# A nanobody against a Fibrobacteraceae core-binding domain protein

The target, a core-binding (CB) domain-containing protein from Fibrobacteraceae, possibly shown as a single domain: MPQKSWSKAEEYIFSFLCIKQYVVPSLTVEEFLDFAQKSLPRLSKSSLKAKLSNVKHLLDSQKISNTIPLKPLRNFSKTNEDAIKDLIESFKLR

The starting binder, a nanobody of 113 residues: QVQLQESGGGLVQAGGSLRLSCAASGNISRFDFMGWYRQAPGKEREFVAAILGRRITLYADSVKGRFTISRDNAKNTVYLQMNSLKPEDTAVYYCASLDRNYWGQGTQVTVSS

Backbone model:
């Protein structure tokens, strides 16, 4: 459970990073969270990890192949869902 | 191998305007994420604005309505138009492409009261 509400920009930025990292795989979860935190320094690693599980659920539900090695969690925010759908369309992932 | 070069920083009075530019060079002709972060002394780096692809623009709440990000695809350059500047906008502004964690060296913006 995140300690603070995520802003729209934060949802979009992190969703973008997740898509770039896990639609085409290259990093471990720990390495990715360290990398992501550089551009999202307000958010804790536990908050980022929980959001990554939400992103996995959203990508799976949109039938976007990904390699996220976490259990999907369905407690995503509407802004997270909007970000994922916008990024899928903008980058033509299907 | 990519280099990002910021320009356009400087000293401006509160209420004034500046336009920052970020030109990409090297082997990459286009980035999916082009954006701006800023950092004041003793504070964490914070997001300012970004353009993702051609259609998605993002702004921090603190700059929404005052700053406008735009992109010149022919020059692979991103601009940040900063209007109605406030002393709290004083910071080093960094251009970033989060596709591969590329960051520029920064340009100083100082807004005097």
């Amino acid at each position: 459970m995140p300690q603070k509400s995520w802003s729209k920009a934060e949802e979009y930025i992190f969703s973008f990073l997740c898509i770039k990292q896990y639609v085409v795989p290259s990093l471990t979860v720990e390495e990715f969270l360290d990398f992501a935190q550089k551009s999202l320094p307000r958010l804790s690693k536990s908050s980022l990890k929980a959001k990554l599980s939400n992103v996995k659920h959203l990508l799976d539900s949109q039938k976007i192949s990904n390699t996220i090695p976490l259990k999907p969690l369905r407690n995503f925010s509407k802004t997270n869902e909007d970000a994922i759908k916008d990024l899928i369309e903008s980058f033509k992932l299907r | 191998q990519v280099q990002l070069q910021e320009s356009g920083g400087g000293l401006v009075q509160a209420g004034g305007s500046l336009r920052l530019s970020c030109a990409a060079s090297g082997n990459i002709s286009r980035f999916d994420f082009m954006g701006w972060y800023r950092q004041a002394p003793g504070k964490e780096r914070e997001f300012v604005a970004a353009i993702l692809g051609r259609r998605i623009t993002l702004y921090a709440d603190s700059v929404k309505g005052r700053f406008t990000i735009s992109r010149d695809n022919a020059k692979n350059t991103v601009y940040l138009q900063m209007n109605s500047l406030k002393p709290e906008d004083t910071a080093v502004y960094y251009c970033a492409s989060l596709d591969r964690n590329y960051w520029g060296q920064g340009t100083q913006v100082t807004v005097s009261s």

Residues are numbered sequentially along each chain, not by an antibody scheme. The site on the target is mostly helical. It offers the hydrophobic side chains of Ala9, Tyr12, Ile13, Phe16, Leu17, Phe35, Leu87 and Phe91, alongside the charged Lys8, Lys20 and Lys38, the polar Ser39 and Ser90, and Pro41 in a loop. The nanobody meets it with its three binding loops, CDR1, CDR2 and CDR3, and with framework residues Tyr37 and Phe47.

Every structure and ranking here is a computer's prediction of the interface, and none is a laboratory measurement. Each mutant is made from the current lead and compared with it, beginning with the starting design.

## The loops around Phe16, Tyr12 and Lys20

Problem: The binder's Asp32, in CDR1, packs against the target's Phe16 and Phe91 and forms a salt bridge with Lys20. Leu52, in CDR2, also touches Phe16. What happens with Asp32→Thr + Leu52→Val?

Solution: The mutant ranks lower and has no reliable predicted pose, so its contacts cannot be read. Threonine removes a negative charge and valine shortens a hydrophobic side chain. Either could loosen the fit around Phe16.

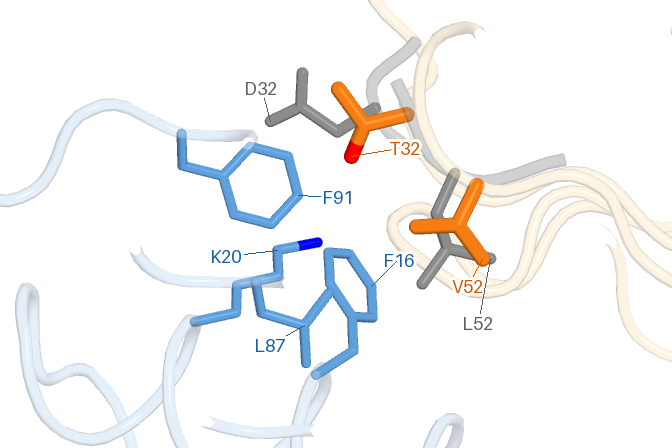
Asp32→Thr + Leu52→Val near Phe16, Lys20, Leu87 and Phe91, with old side chains in gray, new ones in orange and target residues in blue. Each close-up shows one of several predicted models, with close polar atoms joined by dashes; the discussion ignores those that don't recur across predictions.

Problem: In CDR2, the binder's Leu58 lies against the target's Tyr12, while Asn101 in CDR3 rests on Phe35. How does Leu58→Arg + Asn101→Ile fare?

Solution: It ranks below the current lead, with an uncertain placement on the target. Arginine brings charge to a hydrophobic contact near the target's Lys8, and isoleucine replaces a polar amide with a branched hydrocarbon. The pair leaves open which change is responsible.

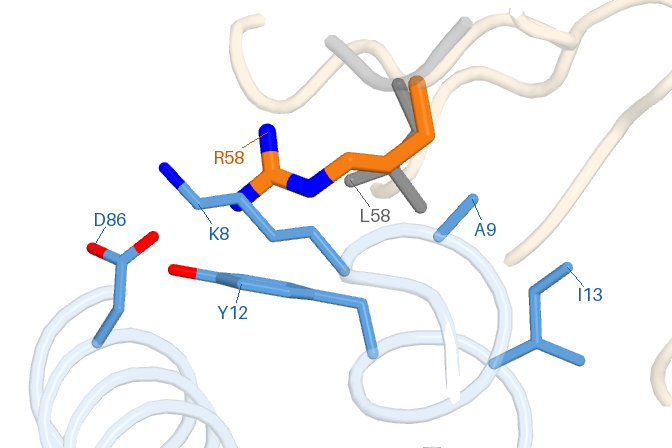
Leu58→Arg with the target's Lys8, Ala9, Tyr12, Ile13 and Asp86.

Problem: The binder's Phe33, in CDR1, covers the target's Ile13 and Phe16, and Asp99 in CDR3 pairs its charge with Lys20. What follows from Phe33→Pro + Asp99→Asn?

Solution: The ranking holds about level, and the current lead stays. Pro33 keeps the Phe16 contact, while Asn99 only grazes Phe16, Leu17, Lys20 and Phe35. The binder's Asp32 also loses its packing and its salt bridge. In exchange, Leu52 reaches the target's Tyr12, Leu58 reaches Ala9 and Leu98 reaches Ile13. New hydrophobic packing seems to offset the losses.

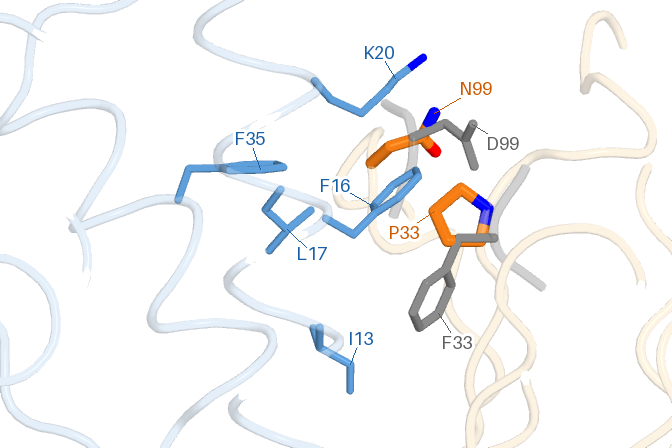
Phe33→Pro + Asp99→Asn with the target's Ile13, Phe16, Leu17, Lys20 and Phe35.

Problem: The binder's Asp32 touches the aromatic rings of the target's Phe16 and Phe91, as well as Lys20. What does Asp32→Phe do?

Solution: This mutant ranks lower, and the prediction cannot settle on a pose. Aromatic neighbours do not guarantee room for another ring. The added bulk, the lost charge or an altered CDR1 shape could each account for it.

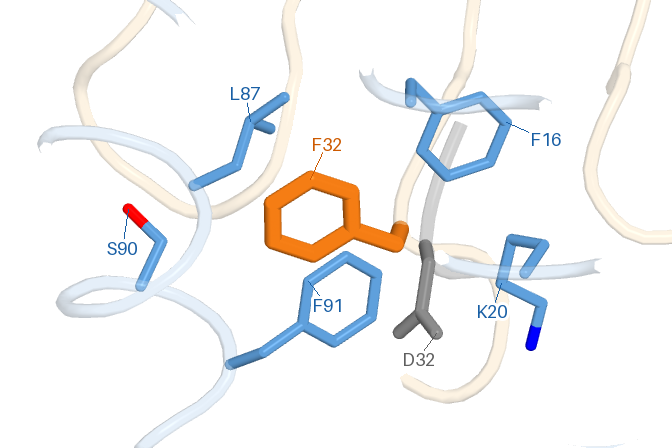
Asp32→Phe with the target's Phe16, Lys20, Leu87, Ser90 and Phe91.

Problem: At the edge of the interface, the binder's Tyr59 in CDR2 just brushes the target's Ala9. Does Tyr59→Asp move the ranking?

Solution: Hardly at all, and the change is not kept. Asp59 brushes Ala9 just as lightly, and the neighbouring Leu58 gains packing there. Position 59 probably lies too far out for its chemistry to matter much.

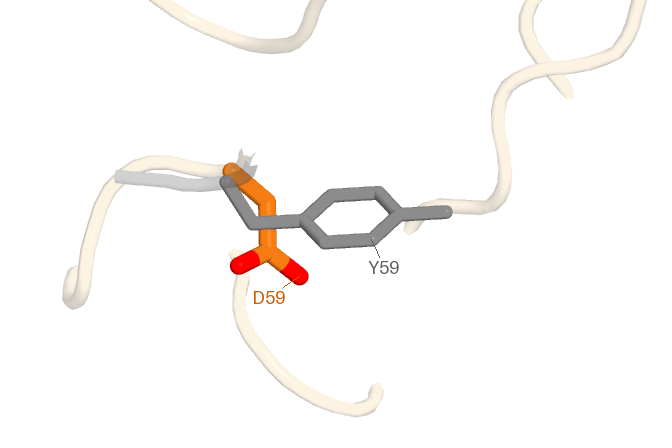
Tyr59→Asp, with no target residue close enough to be drawn.

Problem: The binder's Leu52 sits on the target's Phe16, and Leu98 in CDR3 contacts Leu17 and Ser39. Where does Leu52→Gly + Leu98→Ala land?

Solution: It ranks lower, without a trustworthy pose. Both changes strip away hydrophobic surface, which plausibly leaves gaps against the target, and glycine may also loosen CDR2. Their shares of the loss cannot be separated.

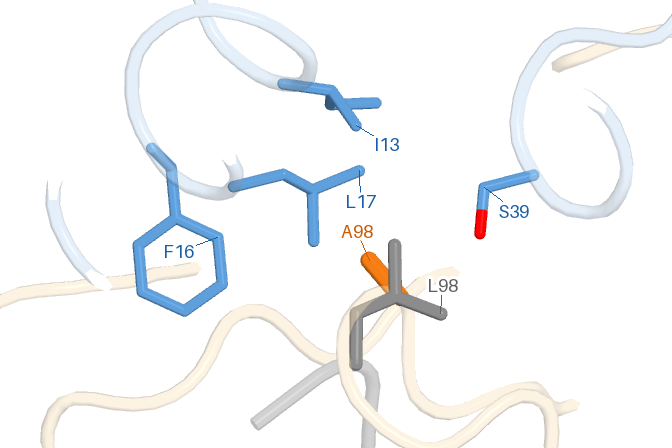
Leu98→Ala with the target's Ile13, Phe16, Leu17 and Ser39.

## Position 32 beside Phe91

Problem: Suppose the binder's Leu52 stays and only Asp32, with its contacts to the target's Phe16, Phe91 and Lys20, is replaced. How does Asp32→Thr do alone?

Solution: Again the mutant ranks lower and cannot be placed with confidence. This change is therefore enough to cause a drop without Leu52→Val. Threonine is close to aspartate in size, so excess bulk cannot be the whole story at this position.

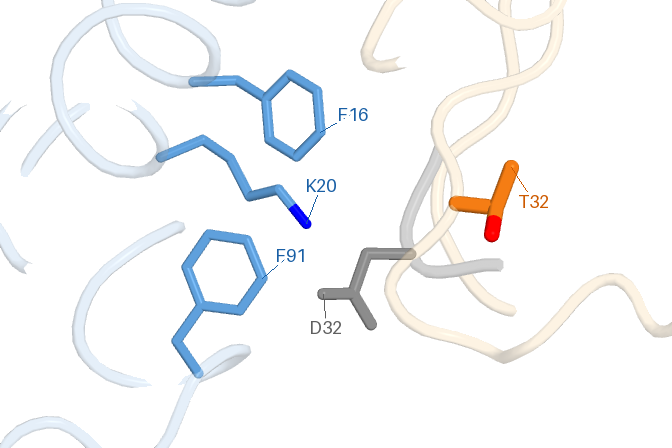
Asp32→Thr with the target's Phe16, Lys20 and Phe91.

Problem: Tryptophan offers a broad ring system and a hydrogen-bond donor. What comes of Asp32→Trp, where the binder's aspartate meets the target's Phe16, Phe91 and Lys20?

Solution: A lower ranking, with no dependable pose. Threonine, phenylalanine and tryptophan differ widely in size, but all lack the carboxylate, which suggests that this group matters. Its role may go beyond the salt bridge, since the Pro33 and Asn99 mutant loses that bridge yet holds level.

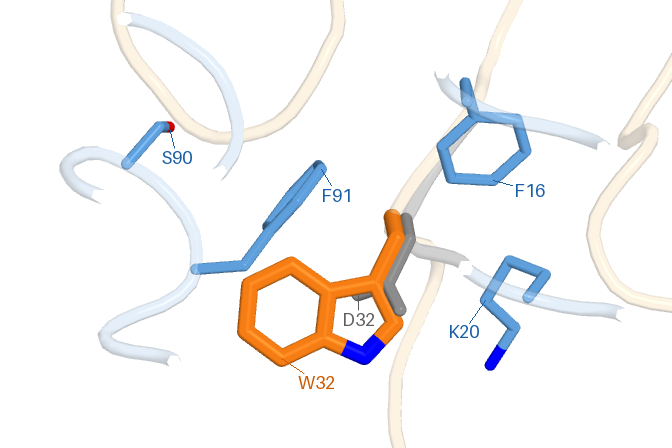
Asp32→Trp with the target's Phe16, Lys20, Ser90 and Phe91.

Problem: The binder's Asp32 and Leu52 both touch the target's Phe16, and Asp32 also reaches Phe91 and Lys20. What if both become polar rings, in Asp32→Tyr + Leu52→His?

Solution: The current lead stays ahead, as the mutant ranks lower and its pose is unresolved. That fits the other replacements of Asp32, so it says little about histidine at position 52.

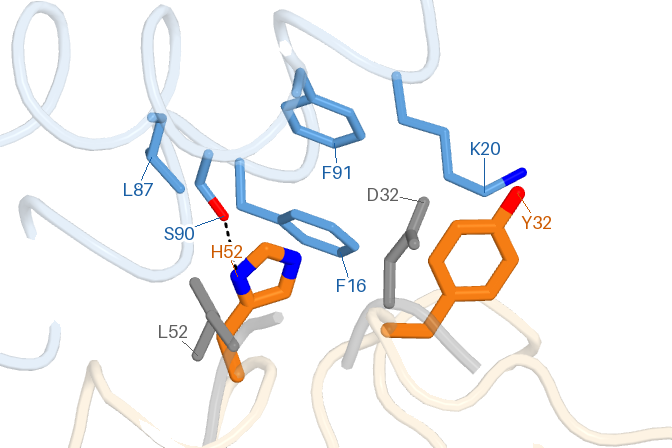
Asp32→Tyr + Leu52→His with the target's Phe16, Lys20, Leu87, Ser90 and Phe91.

## The rim and the Ile13 patch

Problem: The binder's Arg55, in CDR2, makes only glancing contact with the target's Glu89 and Ser90. What is the effect of Arg55→Thr?

Solution: The two designs rank about equally, so arginine stays. Thr55 still skims Ser90, and the binder's Ile56 picks up packing on Leu87. The arginine's nearness to Glu89 apparently contributes little.

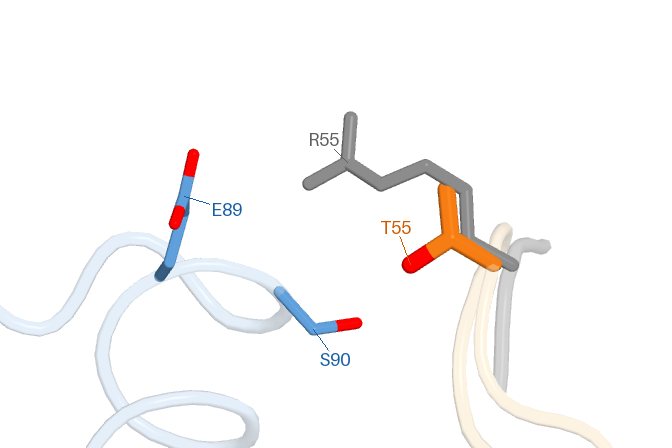
Arg55→Thr with the target's Glu89 and Ser90.

Problem: The binder's Phe31, in CDR1, has no lasting contact with the target. How does Phe31→Leu compare?

Solution: It leaves the ranking essentially where it is and is not adopted here. Leu31 also stays off the target, although the binder's Asp99 gains packing against Lys20. Either hydrophobic residue seems acceptable at this spot.

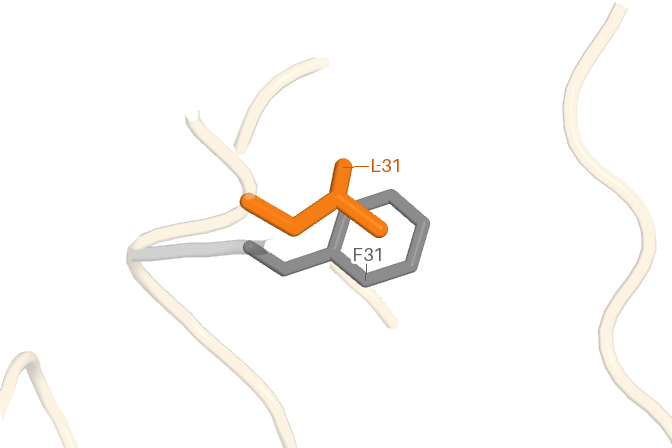
Phe31→Leu, with no target residue near enough to appear.

Problem: The ring of the binder's Phe33 lies on the target's Ile13 and Phe16. What does Phe33→Leu bring?

Solution: The mutant ranks higher and becomes the current lead. Leu33 keeps those contacts and adds Leu17. Elsewhere, the binder's Leu58 gains Ala9 and Asp99 packs against Lys20, though Ile56 loses Asp86 and Arg100 comes near the like-charged Lys20. A smaller, more flexible side chain may nestle against this helix better than a flat ring. Proline is smaller too, but it misses Ile13, and its effect is entangled with Asp99→Asn.

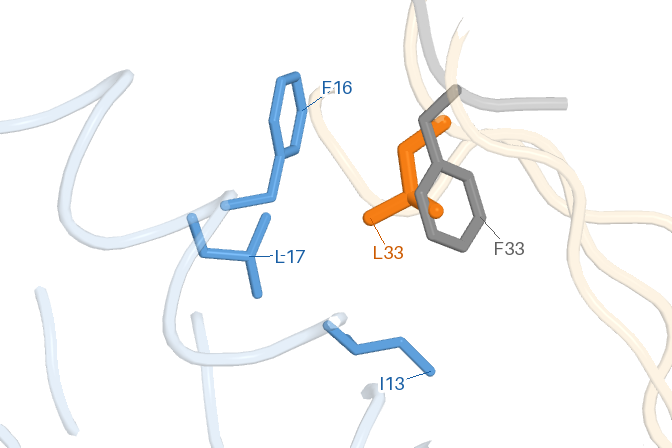
Phe33→Leu with the target's Ile13, Phe16 and Leu17.

## CDR3 and its neighbouring loops

Problem: In the Leu33 design, the binder's Asp32 and Asp99 each touch the target's Phe16 and pair with Lys20, and Asp32 also contacts Phe91. What results from Asp32→Glu + Asp99→Phe?

Solution: This one ranks far lower, and no convincing pose emerges. Glutamate keeps the charge but holds it farther out, while phenylalanine removes a partner for Lys20 and adds bulk. Crowding is plausible, but neither change is tested alone.

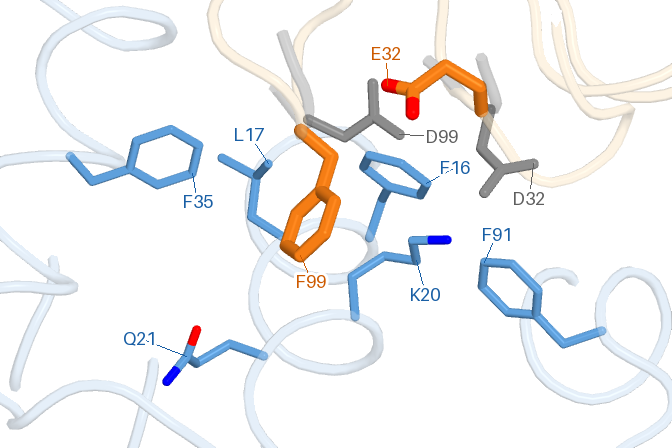
Asp32→Glu + Asp99→Phe with the target's Phe16, Leu17, Lys20, Gln21, Phe35 and Phe91.

Problem: The binder's Ile56, in CDR2, leans on the target's Tyr12, and Asn101 on Phe35. How does Ile56→Phe + Asn101→Leu rank?

Solution: Far lower than the current lead, with its position on the target in doubt. The ring may be too large beside Tyr12. Alternatively, position 101 may need its amide, since both mutants that make it hydrophobic lose ground, although each carries a second change.

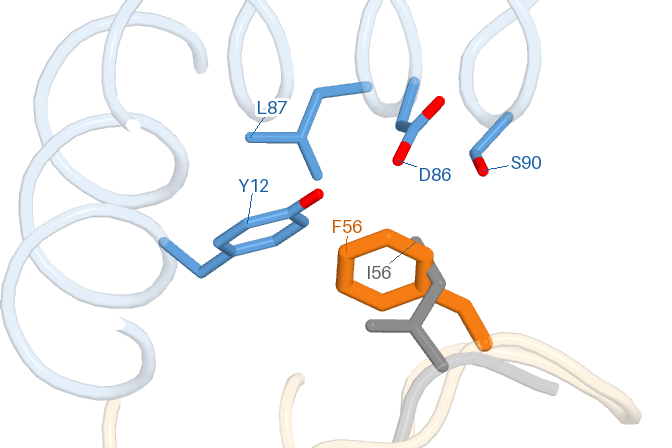
Ile56→Phe with the target's Tyr12, Asp86, Leu87 and Ser90.

Problem: The binder's Arg54, in CDR2, makes no consistent contact with the target. What happens with Arg54→Gly?

Solution: The mutant ranks far lower and lacks a reliable pose. The contacts do not explain this. Glycine may make the loop that presents Leu52 and Ile56 too flexible, but that is conjecture.

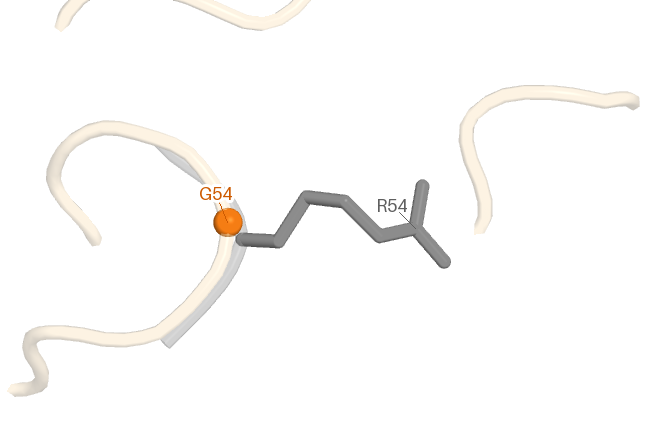
Arg54→Gly, with no target residue within drawing range.

Problem: In the current lead, the binder's Leu98 packs on the target's Ile13 and Ser39, while Phe31 has no steady contact. What does Phe31→Leu + Leu98→Ile do?

Solution: It ranks far higher, and both changes are carried forward. Ile98 keeps Ile13 but lets go of Ser39, and Leu31 remains off the target. The binder's Leu33 loses Leu17, and Arg100 no longer sits close to Lys20. Relief of that repulsion, or a CDR3 steadied by isoleucine's branching near the backbone, may help. Phe31→Leu alone makes little difference in the starting design, which points toward Ile98, but the two could be working together.

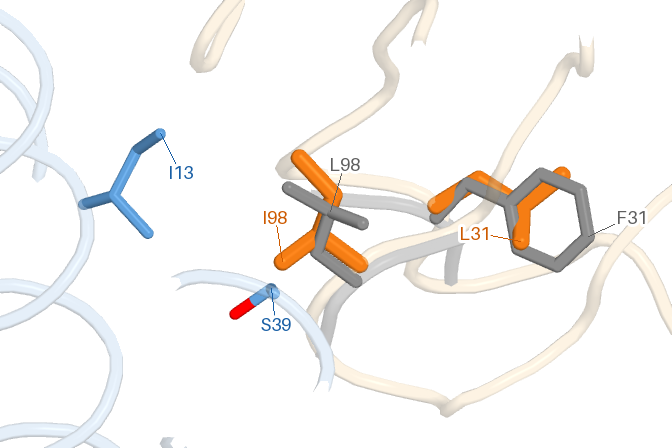
Phe31→Leu + Leu98→Ile with the target's Ile13 and Ser39.

## The whole interface

The best design carries Phe31→Leu + Phe33→Leu + Leu98→Ile and ranks far higher than the start, with a confidently predicted interface.

Its sequence: QVQLQESGGGLVQAGGSLRLSCAASGNISRLDLMGWYRQAPGKEREFVAAILGRRITLYADSVKGRFTISRDNAKNTVYLQMNSLKPEDTAVYYCASIDRNYWGQGTQVTVSS

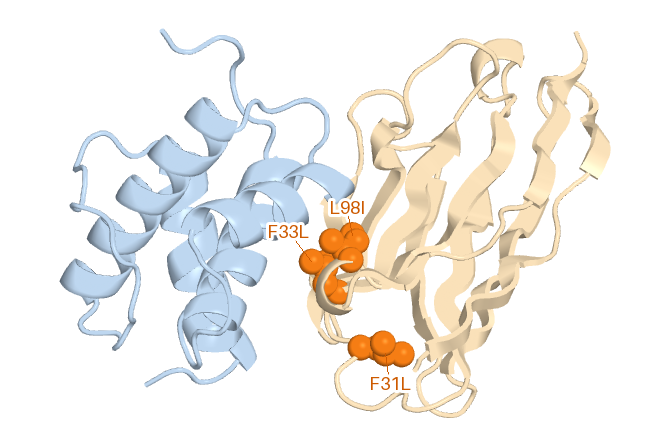
The whole final complex, with the target in pale blue, the binder in pale orange and side chains that differ from the start as orange spheres.

The predictions favor moderately sized aliphatic side chains over the target's hydrophobic face. The binder's Leu33 covers Ile13 and Phe16, and Ile98 joins it on Ile13. Leu52 spans Phe16, Leu87 and Phe91, Ile56 meets Tyr12, and Leu58 meets Ala9 and Tyr12. In the framework, Phe47 packs on Ala9 and Ile13, while Tyr37 and Arg45 hydrogen-bond to the backbone of the target's Ser39 and Lys38, respectively.

Short polar side chains complete the favored interface. The binder's Asp99 pairs with Lys20, and Asn101 rests on Phe35. Asp32 packs on Phe16 and Phe91, and although it has no salt bridge in this design, every mutant that replaces it ranks lower. Positions 31, 55 and 59 tolerate the changes tried.

The predictions argue against replacing Asp32 or putting glycine at position 54. More tentatively, because the evidence comes from paired changes, they disfavor shrinking positions 52 and 98, adding rings at 56 or 99, putting a positive charge at 58 and making 101 hydrophobic.